# Designing a nanobody against an algal DUF101 protein

A tryptophan on a β-strand is the landmark of this site, which also takes in a neighboring helix and nearby loops. The target is a DUF101-domain-containing protein from core chlorophytes, possibly just one domain of it. All complexes here are modeled and all binding outcomes predicted, not measured.

Target sequence: MLLAGGSNLEEAFANAGLGMYNYMTPLTEIVPSCTWDFEVEGHDEQSLLYNFLDELLFVFSTDLLVCCELEVLHLDRETWKIRACGKGENFVRGQHASGTEIKAITYSAMQITEKDNDAEVFVIVDI

Starting nanobody: DVQLVESGGGLVQPGGSLRLSCAASESTFGIISVAWYRQGPGEQRELVAVIFSRGSTMYADSVKGRFTISRDNAKNMVYLLMSNLRPEDTAVYYCNRYRSDPWGQGTQVTVSS

Computed backbone of the complex, before any changes:
Amino acid sequence: MLLAGGSNLEEAFANAGLGMYNYMTPLTEIVPSCTWDFEVEGHDEQSLLYNFLDELLFVFSTDLLVCCELEVLHLDRETWKIRACGKGENFVRGQHASGTEIKAITYSAMQITEKDNDAEVFVIVDI
Amino acid sequence: DVQLVESGGGLVQPGGSLRLSCAASESTFGIISVAWYRQGPGEQRELVAVIFSRGSTMYADSVKGRFTISRDNAKNMVYLLMSNLRPEDTAVYYCNRYRSDPWGQGTQVTVSS
Repeated sequence: MLLAGGSNLEEAFANAGLGMYNYMTPLTEIVPSCTWDFEVEGHDEQSLLYNFLDELLFVFSTDLLVCCELEVLHLDRETWKIRACGKGENFVRGQHASGTEIKAITYSAMQITEKDNDAEVFVIVDI
Repeated sequence: DVQLVESGGGLVQPGGSLRLSCAASESTFGIISVAWYRQGPGEQRELVAVIFSRGSTMYADSVKGRFTISRDNAKNMVYLLMSNLRPEDTAVYYCNRYRSDPWGQGTQVTVSS
């Protein structure tokens, strides 16, 4: 289960992504030596969060790249697109500690709450 | 498995440009992530740039803004365009499928004043 917040959705999404990575490997050991720029899109608020976290998971699972810094640069509520930037490095098995493997993002009990200067996301992941 | 062969290295003056090529078999046609690495004299191999299977890119901070990785799926090619080259960019450059164990011979890039 991932619970993350921030002063706005951009921060809450970014913190959810970092929380997911930190669950799989401690981010304190990750050097932010490389910069990754990416975009995702959805068709509503929940699908956008799903696709955002899924892209982060996919890159870690497929290419062993992990971010210790992550910023949602633009979240477009008309087109449901995110432009984001992550900083991190190659995850090296045997060098970086392994936590719990996450297999998938789920829509189960997904909640996105937004209030004045406070946003929170709640996501169940499959392990 | 996929075979990746580097080419395009050479001697270039500081401030110059060079384009490296990574040729892949037809079976890699747009479905893998390809990374460029480099290893300078007496140094550990370091990641330079990645083009991911879904099309996004990542760069080491030391090269961001100067190097551009790209893919031409019709030709099964991945390129690394290196601009504003510096002596510290001197290295053997390797392209590899991420998670692939075998490394090729690499291609030497020498930036000499």

Numbering runs sequentially along each chain, without an antibody scheme. In the starting model, the binder's CDR2 pairs with the strand bearing target Trp36, while CDR1 and CDR3 meet the region around target Asp63. Every replacement is in the binder, and each mutant is built from and compared with the running best.

## p.Val50Gly/p.Met58His

What happens when CDR2 takes a glycine and a histidine?

Result: Predicted affinity is far lower. Binder Val50 has no steady contact, but Met58 packs against target Cys34, Thr35, Trp36 and Leu65. The mutant cannot be placed reliably. Polar histidine may fit this greasy patch poorly, or glycine may loosen the binder's fold.

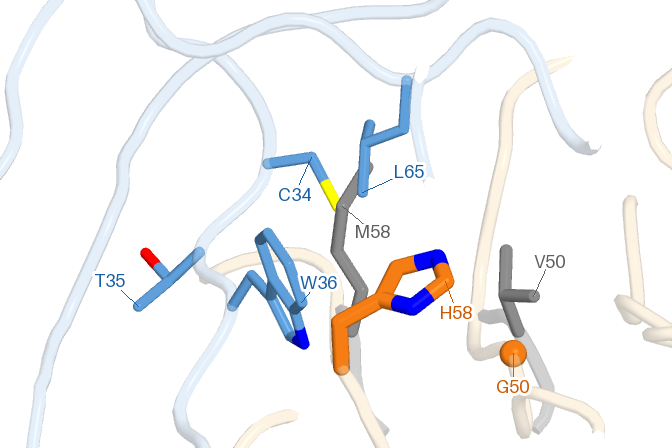
The p.Val50Gly/p.Met58His replacements by target Cys34, Thr35, Trp36 and Leu65, with old side chains gray, new ones orange and target residues blue. The close-ups each come from a single predicted structure, whose polar contacts are dashed; the description keeps to bonds found in a majority of the models.

## p.Arg99Thr/p.Asp101Gly

How does removing two CDR3 charges affect binding?

Result: The pair is expected to enhance affinity and becomes the running best. Binder Arg99 hydrogen-bonds to the backbone of target Thr62, whereas Thr99 rests against target Asp63. Position 101 has no steady contact either way. Glycine may ease the loop's conformation, but neither replacement can be credited alone.

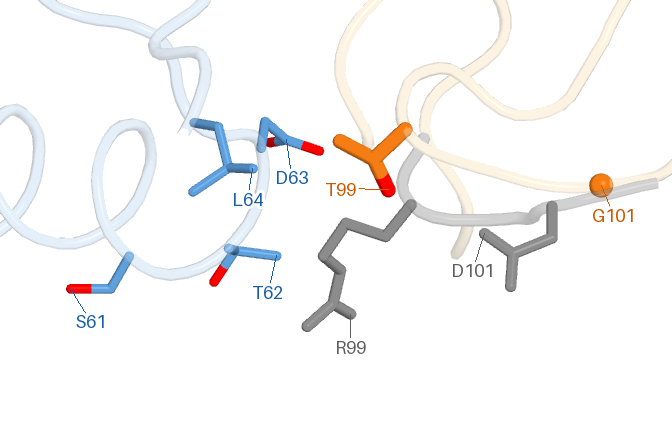
The p.Arg99Thr/p.Asp101Gly replacements near target Thr62, Asp63 and Leu64.

## p.Phe52Ile/p.Ser56Ile

What do two isoleucines do in CDR2?

Result: They are expected to reduce affinity sharply. Binder Phe52 lies against target Trp36, Asp63 and Leu65, and Ser56 hydrogen-bonds to Trp36 while touching target Phe38. Isoleucine offers neither a flat ring nor a hydroxyl, which may explain why no dependable pose emerges.

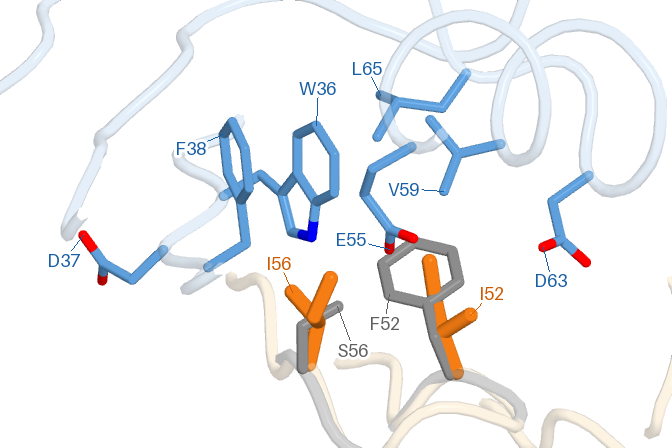
The p.Phe52Ile/p.Ser56Ile mutant laid onto the earlier pose, by target Trp36, Phe38 and Leu65.

## p.Thr99Tyr

What does an aromatic ring do at this CDR3 position?

Result: Predicted affinity is essentially unchanged, so threonine stays. Binder Thr99 packs against target Asp63, while tyrosine only grazes target Asn90. The extra bulk apparently finds little to grip.

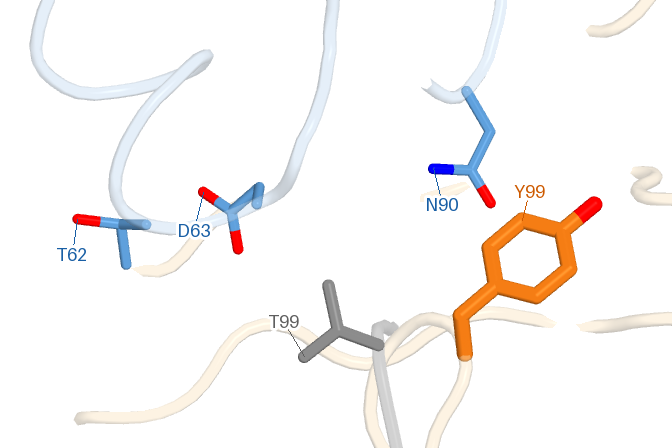
The p.Thr99Tyr replacement near target Thr62, Asp63 and Asn90.

## p.Tyr59Asp

How does an acid fare in place of this CDR2 tyrosine?

Result: Predicted affinity is lower. Binder residue 59 keeps its backbone hydrogen bond with target Thr35, but aspartate puts a negative charge near target Asp37. Repulsion may contribute, as may losing the ring.

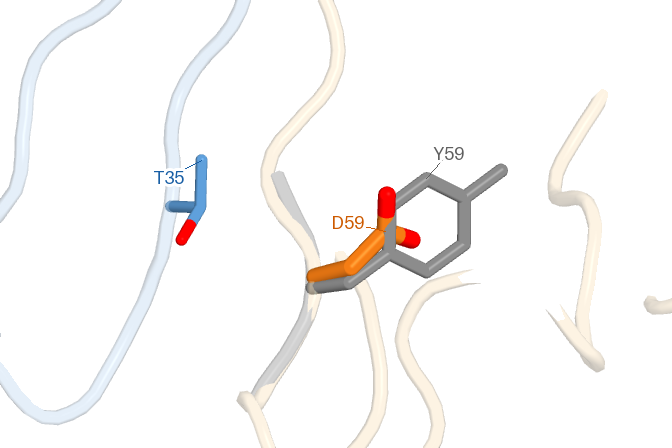
The p.Tyr59Asp replacement beside target Thr35.

## p.Thr57Leu

What follows when this CDR2 threonine becomes leucine?

Result: Affinity is expected to rise, and leucine joins the running best. Either binder residue makes a backbone hydrogen bond with target Asp37, so the contacts do not explain the gain.

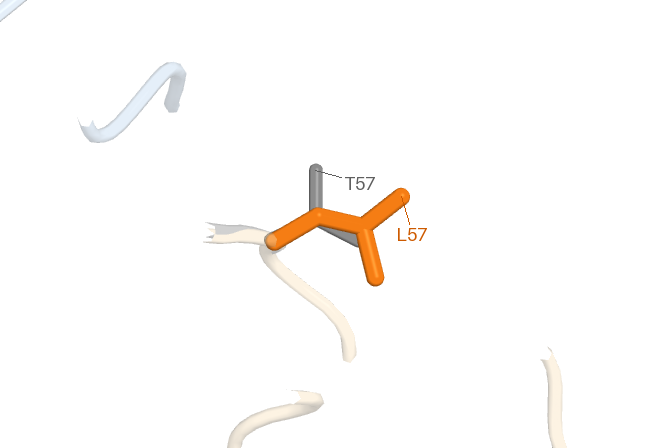
The p.Thr57Leu replacement, with no target residue close enough to draw.

## p.Tyr59Lys/p.Tyr98Phe

What is the effect of replacing a tyrosine in both CDR2 and CDR3?

Result: The mutant is expected to reduce affinity. Binder Lys59 retains the backbone bond to target Thr35, and Phe98 adds target Leu65 to the tyrosine's packing on Asp63 and Asn90. However, binder Lys64 loses its salt bridge to target Asp37, which may outweigh the added packing.

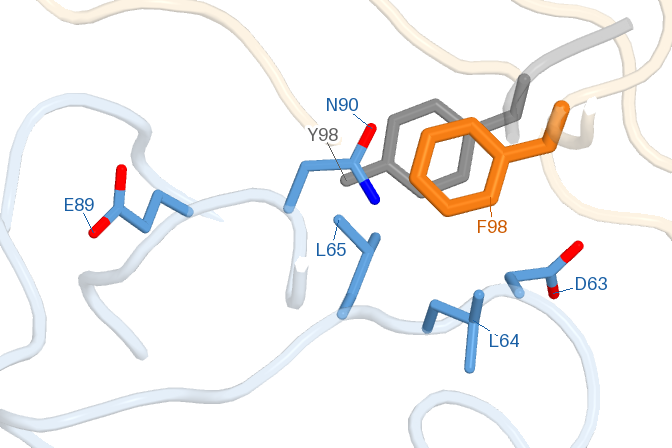
The p.Tyr98Phe replacement among target Asp63, Leu64, Leu65 and Asn90.

## p.Leu57Thr/p.Thr99Asn

What if threonine returns to CDR2 while asparagine enters CDR3?

Result: Predicted affinity falls. Binder Thr99 only brushes target Leu64 and Asn90 in the running best, whereas Asn99 hydrogen-bonds to Asn90 and the Asp63 backbone. Position 57 keeps its backbone bond. Giving up the beneficial leucine plausibly costs more than any gain from the new bonds.

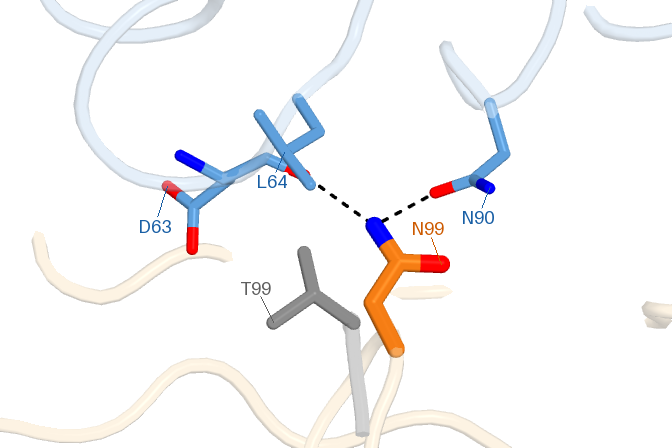
The p.Thr99Asn replacement by target Asp63, Leu64 and Asn90.

## p.Val34Ile

How does one extra carbon in CDR1 affect binding?

Result: Predicted affinity stays about level, and valine is retained. Neither binder side chain touches the target steadily, consistent with a conservative change outside the interface.

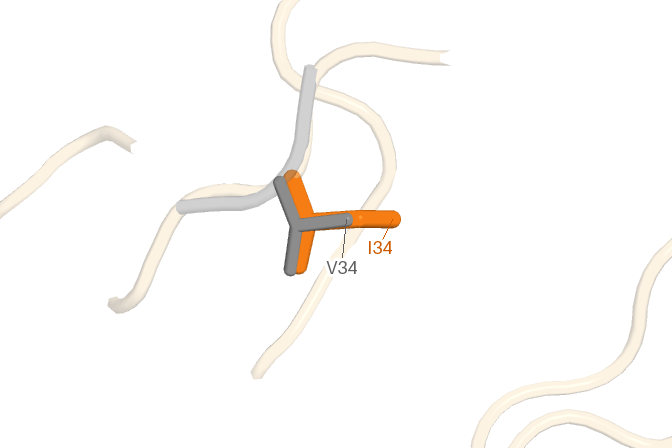
The p.Val34Ile replacement, with no target residue close enough to draw.

## p.Ser53Asn/p.Tyr59Glu

What do an amide and an acid bring to CDR2?

Result: A large drop in affinity is predicted. Binder position 53 loses its faint touch on target Phe58, while Glu59 keeps the backbone bond to target Thr35. These contacts hardly explain so large a loss, though removing Tyr59 again accompanies a setback.

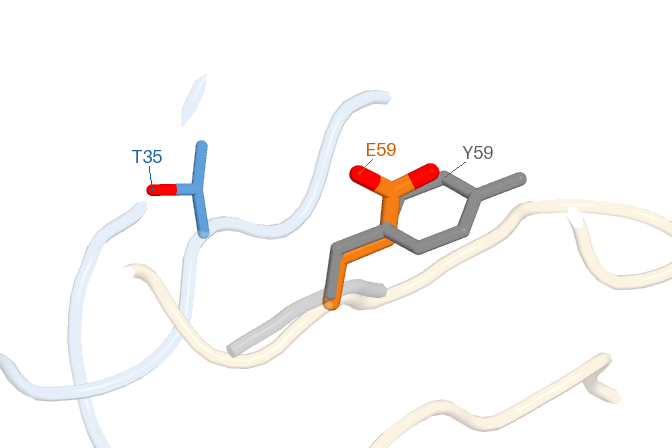
The p.Tyr59Glu replacement beside target Thr35.

## p.Arg54Asn/p.Thr99Ala

What comes of shortening side chains in CDR2 and CDR3?

Result: Predicted affinity is much lower. Binder Arg54 forms a salt bridge with target Glu55 and lies against target Phe58, while Thr99 makes only glancing contact. The mutant's pose is uncertain. Short, neutral asparagine is the likelier cause, although it is not tested alone.

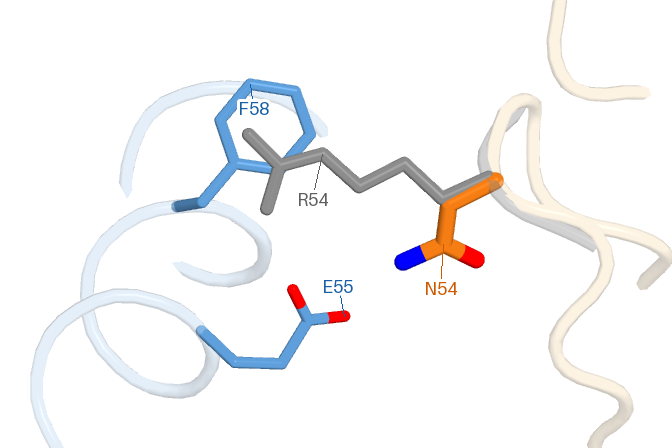
The p.Arg54Asn replacement laid onto the earlier pose, by target Glu55 and Phe58.

## p.Phe52Trp/p.Tyr59Leu

How does CDR2 respond to a larger ring and a leucine?

Result: This pair is expected to reduce affinity greatly. No convincing complex preserves binder Phe52's packing on target Trp36, Asp63 and Leu65, or Tyr59's backbone bond to target Thr35. Tryptophan may crowd the site, and the missing tyrosine may also matter.

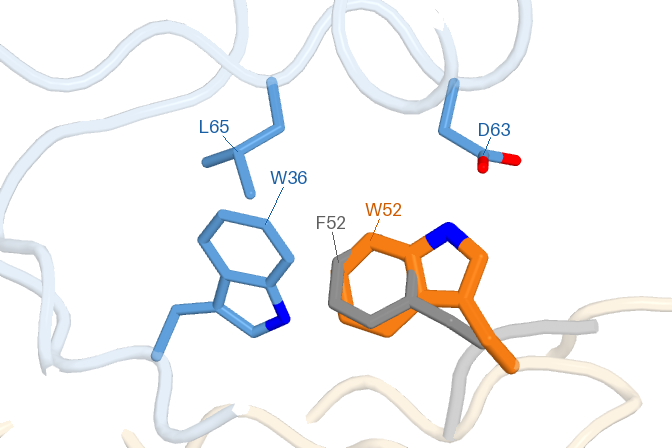
The p.Phe52Trp replacement laid onto the earlier pose, by target Trp36, Asp63 and Leu65.

## p.Arg54Lys/p.Tyr98Leu

What happens with lysine in CDR2 and leucine in CDR3?

Result: The prediction is for lower affinity. Binder Lys54 preserves arginine's contacts with target Glu55 and Phe58. Leu98 still touches target Asp63 but loses Asn90. That loss, or lysine's smaller charged group, could be responsible.

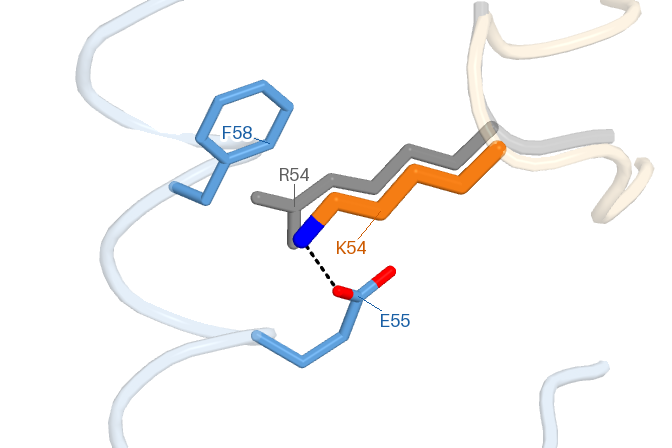
The p.Arg54Lys replacement beside target Glu55 and Phe58.

## p.Phe52Trp/p.Tyr98Ala

What if the CDR2 ring grows while the CDR3 ring goes?

Result: Predicted affinity drops steeply. Binder Phe52 packs by target Trp36, and Tyr98 against target Asp63 and Asn90, but the mutant has no reliable pose. Both mutants carrying Trp52 behave this way, suggesting a size limit without isolating it.

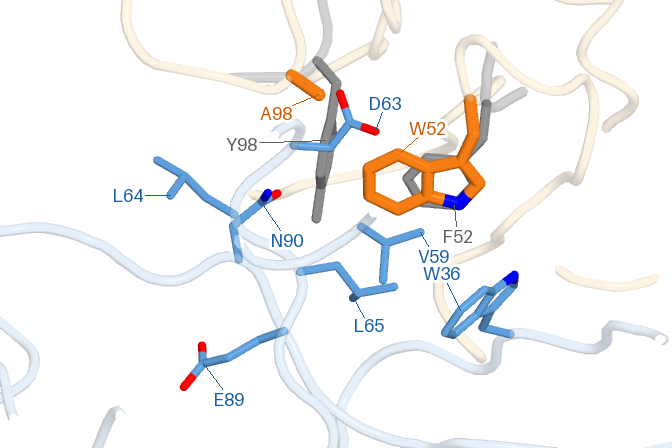
The p.Phe52Trp/p.Tyr98Ala replacements near target Trp36, Asp63, Leu65 and Asn90.

## p.Ser33Asn/p.Tyr98Asn

What does an asparagine in each of CDR1 and CDR3 do?

Result: The pair is expected to enhance affinity greatly and becomes the running best. Binder position 33 moves its hydrogen bond from target Asp63 to Thr62. Binder Asn98 bonds to the Thr62 backbone and keeps touching Asp63, though not Asn90. Both asparagines pack on target Leu64.

Elsewhere, binder Leu47 reaches target Asn90, and binder Val50 meets Leu64. Binder Phe52 trades Asp63 and Leu65 for target Phe58, while binder Met58 leaves Thr35. Compact amides may let the surfaces settle closer, but their separate contributions are unknown.

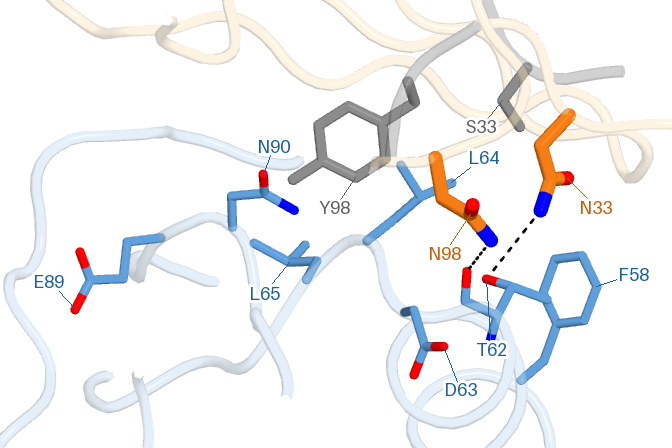
The p.Ser33Asn/p.Tyr98Asn replacements around target Thr62, Asp63 and Leu64.

## p.Asn33Trp

How does tryptophan fare at this CDR1 position?

Result: Far lower affinity is predicted. Binder Asn33 hydrogen-bonds to target Thr62 and nestles against Leu64, whereas the mutant cannot be positioned with confidence. The bulky ring probably does not fit.

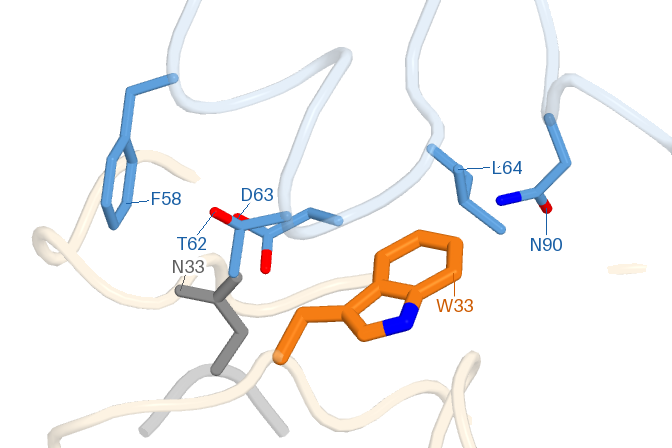
The p.Asn33Trp replacement near target Phe58, Thr62 and Leu64.

## p.Phe52Leu/p.Arg54Tyr

What happens when one CDR2 position loses a ring and another gains one?

Result: Affinity is expected to fall substantially. Binder Leu52 keeps target Trp36 and Val59 but loses Phe58 and Leu64. Tyr54 packs on target Phe58 but cannot form arginine's salt bridges with target Asp54 and Glu55. Binder Asn33 also loses its bond to Thr62, Ser56 its packing on Trp36, and Met58 shifts from target Cys34 to Val59. The interface seems to loosen broadly.

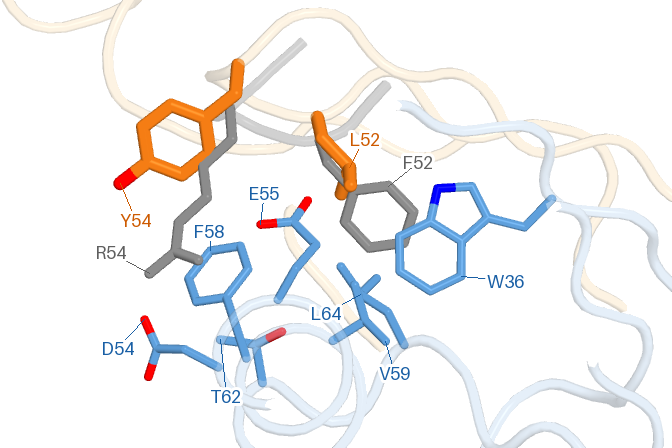
The p.Phe52Leu/p.Arg54Tyr replacements by target Trp36, Asp54, Glu55 and Phe58.

## The overall best design

The best design carries p.Ser33Asn/p.Thr57Leu/p.Tyr98Asn/p.Arg99Thr/p.Asp101Gly. Its interface is modeled with confidence, and its predicted affinity is far higher than the starting nanobody's.

Final sequence: DVQLVESGGGLVQPGGSLRLSCAASESTFGIINVAWYRQGPGEQRELVAVIFSRGSLMYADSVKGRFTISRDNAKNMVYLLMSNLRPEDTAVYYCNRNTSGPWGQGTQVTVSS

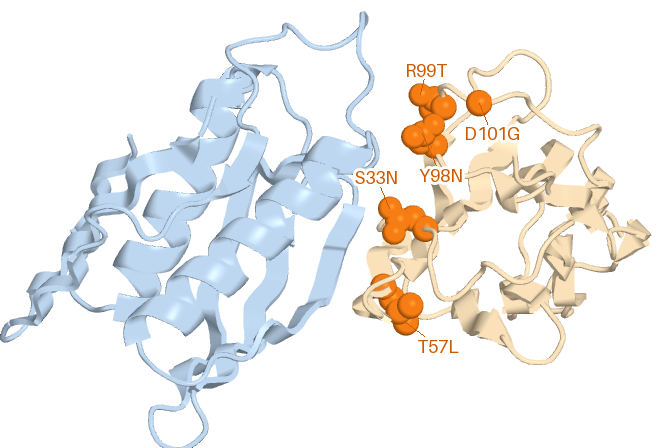
The final complex, with the target pale blue, the binder pale orange and side chains that differ from the start as orange spheres.

## What this target wants from a binder

The predictions favor hydrophobic packing around target Trp36 by binder Phe52 and Met58, with Ser56 supplying a hydrogen bond. Binder Arg54 suits the helix, matching target Asp54 and Glu55 in charge while lying against Phe58. These preferences rest on paired replacements, so individual roles are inferred.

Along the target strand, the models favor backbone pairing through binder Leu57 and Tyr59, whose side chains also appear to matter. Binder framework residues Asp61 and Lys64, never varied, add salt bridges to target Lys87 and Asp37, respectively. Around target Thr62 and Leu64, compact polar asparagines at binder positions 33 and 98 are favored together, while position 99 accepts threonine or tyrosine.

The predictions argue against great bulk at binder position 33 and an acid at 59. Less directly, they discourage making Phe52 larger or smaller, or removing the positive charge at 54.